The target was a PsbP C-terminal domain-containing protein from unclassified Acidobacteriota.

Target sequence: MRRPVALAVVLLTLAVSASAKEYQSSFGFTVDIPDNWLALTKLAIEENPALAGAPGANVGTLDPKVLQDLKAKVENGDFEMFFDRATSDAAFADNINVRVGQGKIPGTPDETKAKCTAYAQALAKFAKRTLAVAPCETRTVGALPMFYVEYEGFVAGTVTMQYQVARPDGKLIFLTATCKRASLDKFRPDFEAIVKSIRFS

Starting nanobody, numbered sequentially along the chain: QVQLVESGGGLVQVGGSLRLSCVVSGSDFDLFFIGWYRQAPGKRREMVADIINGGYTKYAGSVKGRFTISRDNAKKTSYLQMNNVKPEDTGVYYCRLVEGRDYWGQGTQVTVSS

Predicted starting complex, target first:
């Protein structure tokens, strides 16, 4: 019993993809989001204003002040957020945020190394301490090249996982997931499936 | 030649609102880390709000719950929404970009009057 691979594969396939819905992002991509996740996007708020005012119940156990701050960020139109309702709690809302940015996906190993070094330096300046940053690499997800970086979360006991993918117009989409480390075994497969579902048509 | 240009400063009444903007030009890199700092008369420049390209934010304790940092990447612009302003929010507000080195704007004056 060196690898409970069959058990891990069964848990991954049964837990992650029971049901999902297609979401069309205002940032020019389409993605599949599991039904038990909550989308907090500008479009979702415009279609159902109660999402913007509903404390706790719509996002599990989120602090209403945290939800109000997130709502303000979303209403400015600068990013979209998705919450895993099953793993979020009052201490931390396990989430993915989506932003559009500038930059390029590295095309060579040297470019990847340079980007990873710059990332680690910027993260250290922001956190005012060195953070563990690994993996940091360029991946292929489906047919799409993506930059991936994983680092110690800024909230104690959390992990951050970021994918960057090029839009057809050359801008980057940043999908940044942060979850409690205790959630990671459930959250990571969901996040990877969401990223793999990205479409630009 | 990275340039940062702040705007939106001015006079605002206690309890009022103001939105500052910082337009970034000349950068081919991601906006790794962008922030707002302020300097009150006779005081050192202090952090107000920071945002990293993954969306995580930090706020000075004195502005948390009242100020919101955001960005519009299509316009290469960061915003500082200042709500429920207080007299102690008076000062020159500077935009900071960290991208290999630090870049600073020239600042915009905010004056809170009663």
């Amino acid at each position: 019993m060196r690898r409970p691979v069959a058990l891990a594969v069964v848990l991954l396939t049964l837990a992650v993809s029971a049901s999902a819905k297609e979401y069309q992002s205002s940032f020019g991509f389409t993605v599949d989001i599991p039904d038990n996740w909550l989308a907090l996007t500008k479009l979702a708020i415009e279609e159902n204003p109660a999402l913007a005012g509903a404390p706790g119940a719509n996002v599990g156990t989120l602090d209403p002040k945290v939800l109000q701050d997130l709502k303000a960020k979303v209403e400015n139109g600068d990013f979209e957020m998705f919450f895993d309702r099953a793993t979020s709690d009052a201490a931390f809302a396990d989430n993915i945020n989506v932003r559009v940015g500038q930059g390029k996906i590295p095309g060579t190993p040297d470019e990847t190394k340079a980007k990873c070094t710059a990332y680690a330096q910027a993260l250290a300046k922001f956190a005012k301490r060195t953070l563990a940053v690994a993996p940091c690499e360029t991946r292929t997800v489906g047919a799409l090249p993506m930059f991936y970086v994983e680092y110690e979360g800024f909230v104690a006991g959390t992990v951050t996982m970021q994918y960057q993918v090029a839009r057809p117009d050359g801008k980057l989409i940043f999908l940044t997931a942060t979850c409690k480390r205790a959630s990671l075994d459930k959250f990571r497969p969901d996040f990877e499936a969401i990223v793999k579902s990205i479409r630009f048509s | 030649q990275v340039q940062l240009v702040e705007s939106g400063g001015g006079l605002v009444q206690v309890g009022g609102s103001l939105r500052l903007s910082c337009v970034v030009s000349g950068s081919d890199f991601d906006l790794f880390f962008i922030g707002w700092y302020r300097q009150a008369p006779g005081k050192r420049r202090e952090m107000v709000a920071d945002i990293i390209n993954g969306g995580y934010t930090k706020y000075a304790g004195s502005v948390k719950g009242r100020f919101t940092i955001s960005r519009d990447n299509a316009k290469k612009t960061s915003y500082l929404q200042m709500n429920n302003v207080k007299p102690e929010d008076t000062g020159v507000y500077y935009c900071r970009l960290v991208e290999g080195r630090d870049y600073w704007g020239q600042g915009t004056q905010v004056t809170v009057s009663s």

All structures and binding changes here were computed predictions, and none was measured.

The predicted binding call for G54R, in the binder's CDR2, was a large loss. The glycine had made a backbone hydrogen bond to target N97, whereas the mutant could not be placed reliably on the target. A long, positively charged side chain may have been unwelcome so close to target R99, though that was only an inference. The starting design remained the reference.

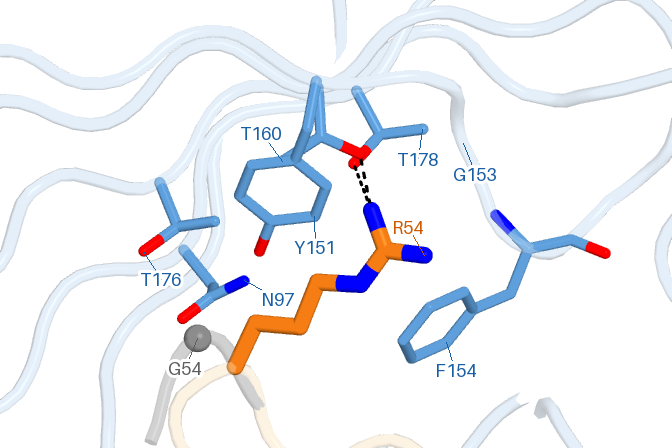
Binder G54R near target N97, Y151 and T176, with the old side chain gray, the new one orange and target residues blue. Only one of the repeated predictions is pictured each time, with dashes for its possible hydrogen bonds; the text goes by what most predictions agree on, which may be fewer bonds.

Set against the reference, the CDR2 mutant N53S was predicted to be inferior. The asparagine had hydrogen-bonded to target Y119, but the serine only grazed that residue, along with R99, Y151, Q162 and F174. Binder D28 picked up a contact with target G103, which did not compensate. Serine was polar too, but probably too short to do the amide's job.

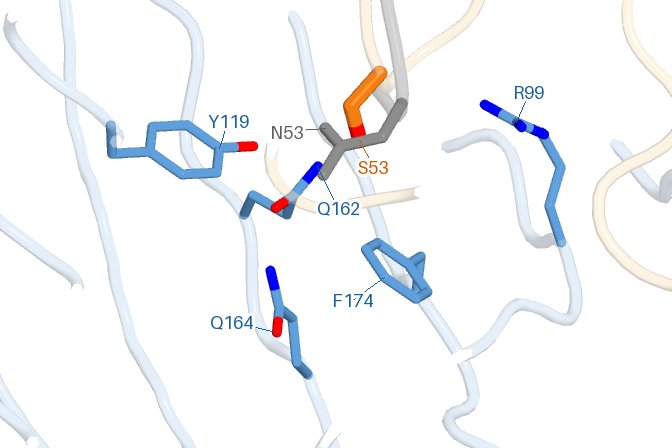
Binder N53S with target R99, Y119, Q162 and F174.

V98I, in CDR3, underperformed the reference by a wide margin in the prediction. The valine had rested against target K125, and with isoleucine no dependable complex emerged. One extra methylene seemed a small change for such an effect, so the fit may have been tight, but the contacts did not establish that.

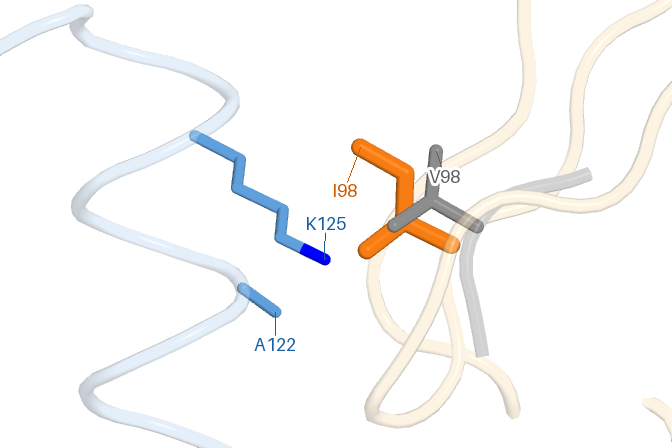
Binder V98I with target A122 and K125.

It seemed that G55K, in CDR2, left predicted affinity much lower. The glycine had only brushed target K73 and R99, and the lysine mutant found no convincing binding position. Placing a positive charge beside two basic residues could have caused repulsion, or the loop may have needed glycine's backbone freedom.

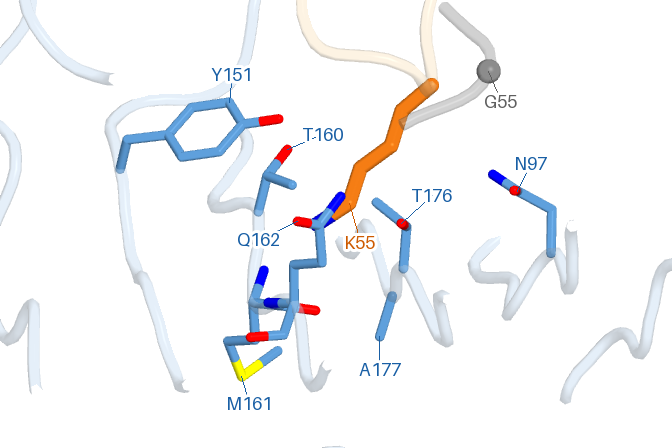
Binder G55K laid onto the earlier design's pose, near target N97, Y151 and T160.

Following Y56F, in CDR2, the binder was expected to bind about as strongly as before. The tyrosine had lain against target F126, F154 and V155, and the phenylalanine kept the first two. The ring apparently did the useful work on this hydrophobic patch, with the hydroxyl adding little. The reference kept its tyrosine.

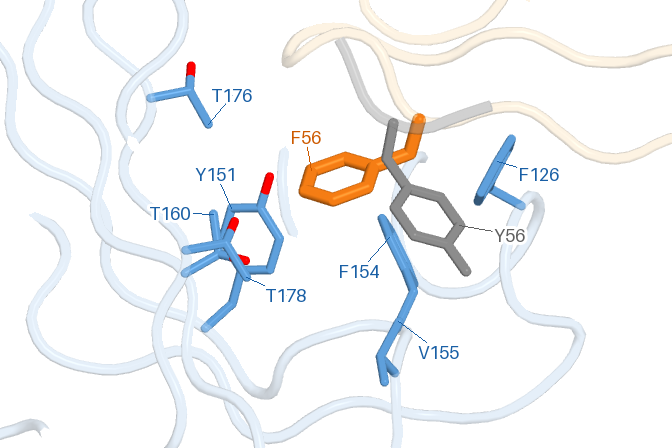
Binder Y56F with target F126, F154 and V155.

For N53R, the computed verdict on binding was a heavy loss. In place of a complex with the asparagine hydrogen-bonded to target Y119, there was no trustworthy arrangement at all. Arginine could donate hydrogen bonds, but it was presumably too long for this site and brought its charge near target R99.

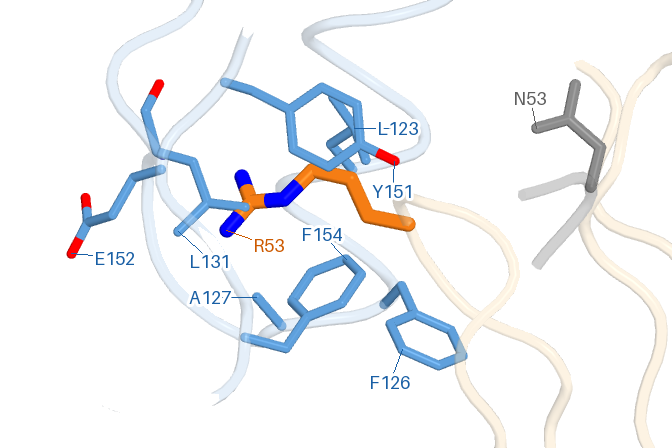
Binder N53R laid onto the earlier design's pose, near target L123, F126, Y151 and F154.

The CDR1 mutant F33Y compared unfavorably with the reference in modelled binding. The phenylalanine had leaned on target K125 and F126, while the tyrosine version could not be docked with any certainty. The added hydroxyl may have been too bulky or too polar for that spot on the target helix.

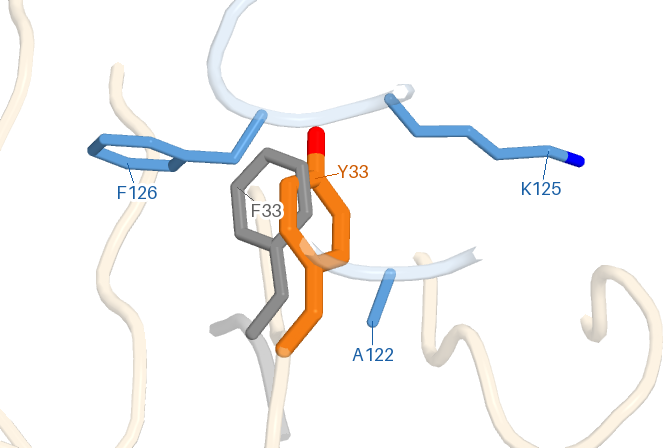
Binder F33Y with target A122, K125 and F126.

When N53G was assessed, its predicted binding fell far short of the reference. Removing the side chain took away the group that had bonded to target Y119, and the mutant's placement became unreliable. A glycine next to binder G54 and G55 might also have made CDR2 too flexible.

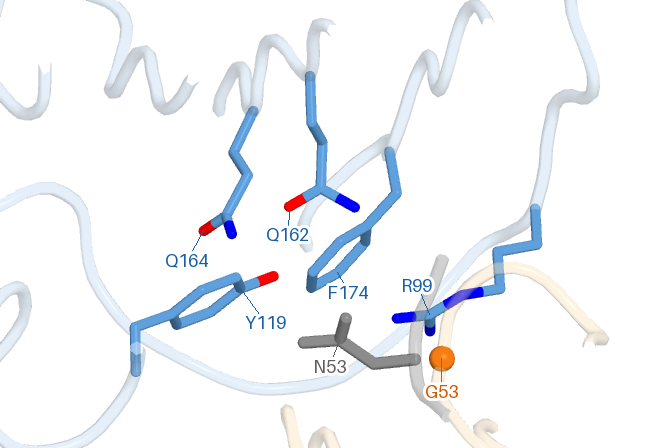
Binder N53G with target R99, Y119, Q162 and F174.

D30T, in CDR1, appeared to leave computed affinity where it was. The aspartate had touched target Q102 and F174 and hydrogen-bonded to the backbone of G103, and the threonine touched all three without that bond. Meanwhile, binder N53 gained a hydrogen bond to target Q162, and the backbone of binder A74 gained one to target Q102. These changes may have cancelled out, and the mutation was not kept.

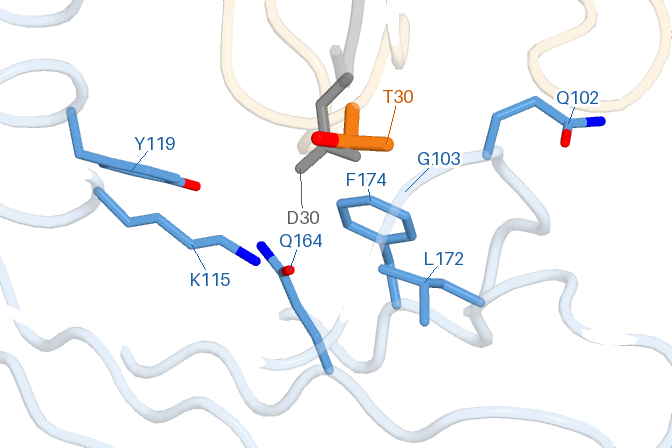
Binder D30T with target Q102, G103 and F174.

With D102N in CDR3, the binder was predicted to bind much more weakly. The aspartate had formed a salt bridge with target K125, and the neutral amide gave no credible complex. Because the two side chains were almost the same shape, the missing negative charge was the likeliest cause.

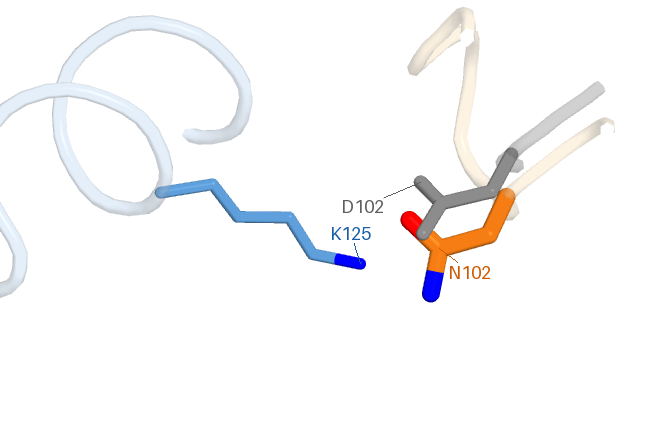
Binder D102N with target K125.

The predicted call for I52L, in CDR2, was a gain in binding. Leucine met the same target residues as isoleucine had, L123, F126 and F154. Binder N53 added a hydrogen bond to target Q162, and binder R71 moved away from the like charge of target R99, although binder G54 lost its bond to N97 and binder V98 its contact with K125. Branching one carbon farther out perhaps let the side chain settle better into the hydrophobic patch. This mutant became the reference.

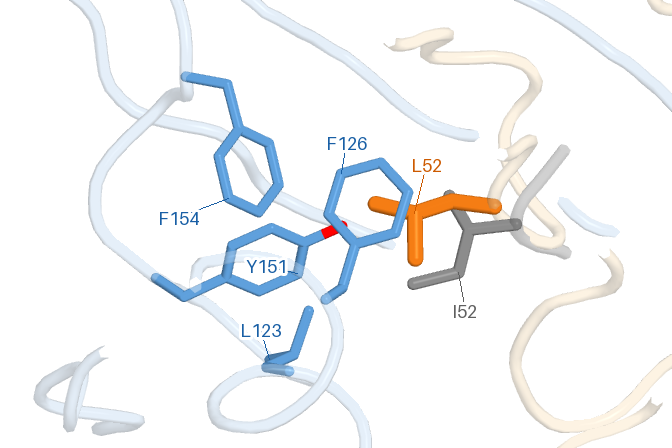
Binder I52L with target L123, F126 and F154.

Against the new reference, the CDR1 mutant D28N was essentially indistinguishable in predicted binding. Both side chains only skimmed target Q102 and G103, and the return of the backbone bond from binder G54 to target N97 made no evident difference. The charge at this peripheral position seemed to matter little, and the aspartate stayed.

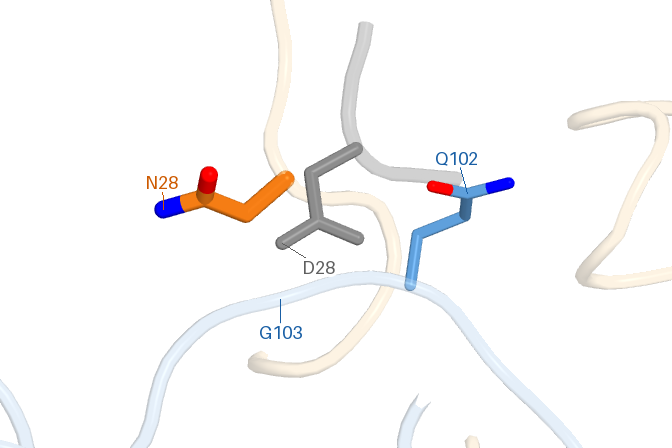
Binder D28N with target Q102 and G103.

R96Y, at the base of CDR3, was computed to underperform the reference. The arginine had made only glancing contact with target K125, and the tyrosine made no consistent contact, while binder G54 again recovered its bond to target N97. The contacts did not explain the loss, which may have come from a change in how the loop was supported.

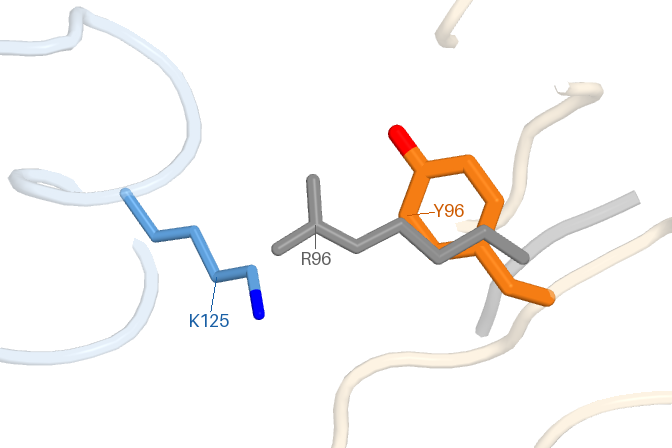
Binder R96Y with target K125.

N53G, now made on the I52L background, seemed to leave modelled affinity far lower. Here the asparagine had hydrogen-bonded to target Y119 and Q162 and sat against F174. The glycine offered only a backbone hydrogen bond to target R99. As with the earlier replacements, this suggested that a side chain of asparagine's size and polarity suited the site.

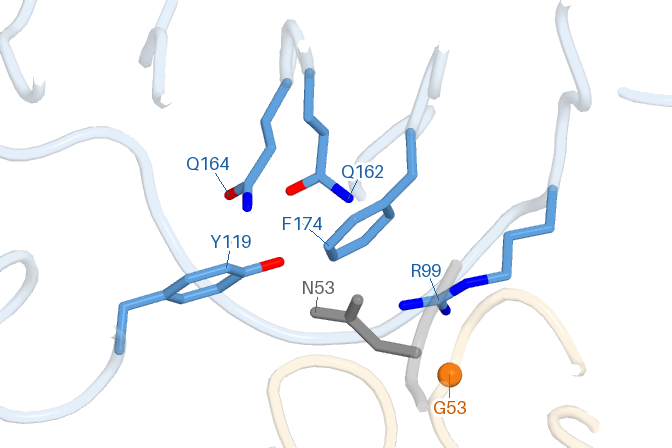
Binder N53G on the I52L background, with target R99, Y119, Q162 and F174.

After F33L, the binder was expected to bind more strongly. The leucine kept the phenylalanine's contacts with target K125 and F126 and added A122. Nearby in CDR1, D28 gained a salt bridge with target K104, F29 a backbone hydrogen bond to target Q102, and D30 a contact with target G103. Binder N53 lost its bonds to target Y119 and Q162, so those bonds alone could not account for its value. Taken with F33Y, the result suggested that a smaller, nonpolar side chain seated better against the helix. F33L/I52L became the reference.

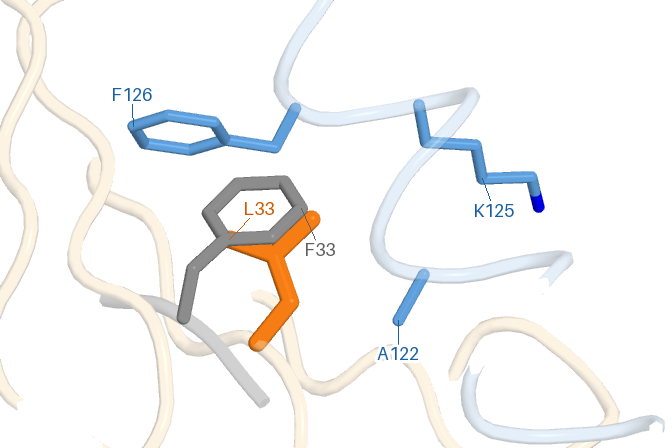
Binder F33L with target A122, K125 and F126.

The binding prediction for L52E came out as a large loss. The glutamate still reached target F126 and F154 but lost the leucine's contact with L123. Binder F29 and N53 gave up hydrogen bonds to target Q102 and binder D30 left target G103, although binder N53 regained target Y119 and binder K76 touched target Q102. The probable cost was burying a carboxylate among hydrophobic side chains.

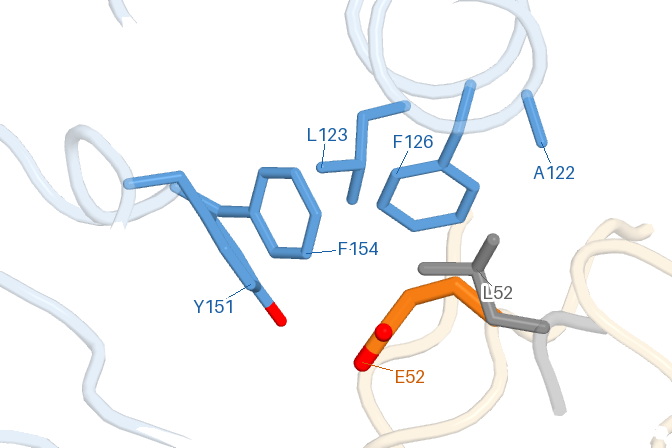
Binder L52E with target L123, F126 and F154.

Compared with the reference, G54Y was predicted to be the superior binder. In this background the glycine had made a backbone hydrogen bond to target R99, whereas the tyrosine hydrogen-bonded to target Y151 and rested on T176. Binder N53 traded its interactions with target Q102 for a bond to Y119, and binder Y56 lost a bond to target T178. A large residue could therefore fit here, and a neutral ring with a polar tip plausibly suited these strands better than arginine had, though the backgrounds differed. The mutation was carried forward.

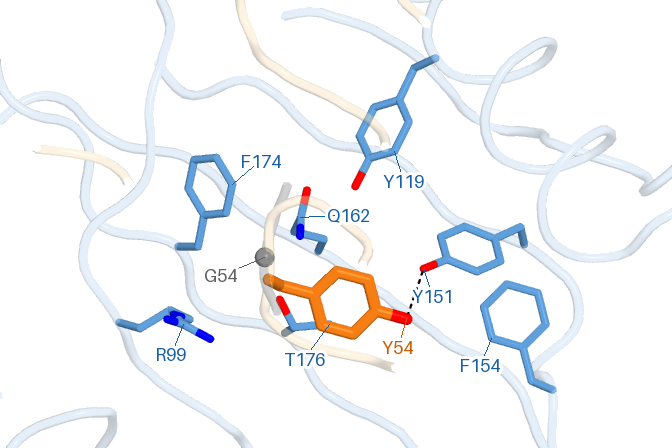
Binder G54Y with target R99, Y151 and T176.

On assessment, R96K performed much like the reference in computed binding. The arginine had sat near the like charge of target K125, and the lysine had no persistent target contact. Any relief from repulsion was apparently too small to matter. Together with R96Y, this hinted that a long basic residue served the binder for reasons other than direct contact. The arginine was retained.

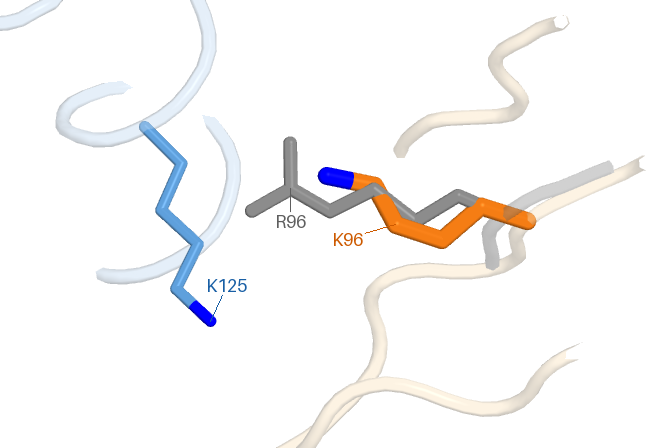
Binder R96K with target K125.

The best design overall was F33L/I52L/G54Y, with a confidently modelled interface and predicted binding far better than that of the start.

Final sequence: QVQLVESGGGLVQVGGSLRLSCVVSGSDFDLFLIGWYRQAPGKRREMVADILNYGYTKYAGSVKGRFTISRDNAKKTSYLQMNNVKPEDTGVYYCRLVEGRDYWGQGTQVTVSS

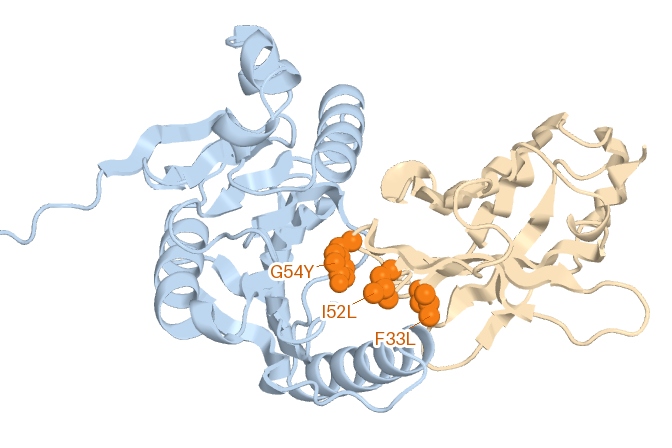
The whole final complex, with the target pale blue, the binder pale orange and the side chains that differ from the start as orange spheres.

Above all, the predictions favored nonpolar cover for the target helix around F126 and for neighboring F154. Leucines at binder positions 33 and 52 served best, with either tyrosine or phenylalanine at 56. Binder F32, D50 and K58 also held this helix, though they were never varied. Target K125 appeared to want an acidic partner at binder 102, with valine alongside at 98. Near target Y119, Y151 and T176, the preference was for neutral hydrogen-bonding side chains, asparagine at binder 53 and tyrosine at 54. Binder positions 28 and 30 tolerated the neutral replacements tried, and 96 accepted either arginine or lysine.

The predictions argued against a negative charge at binder 52, arginine at 53 or 54, lysine at 55, and a shortened side chain at 53. They also disfavored tyrosine at 33 or 96, isoleucine at 98, and removal of the charge at 102.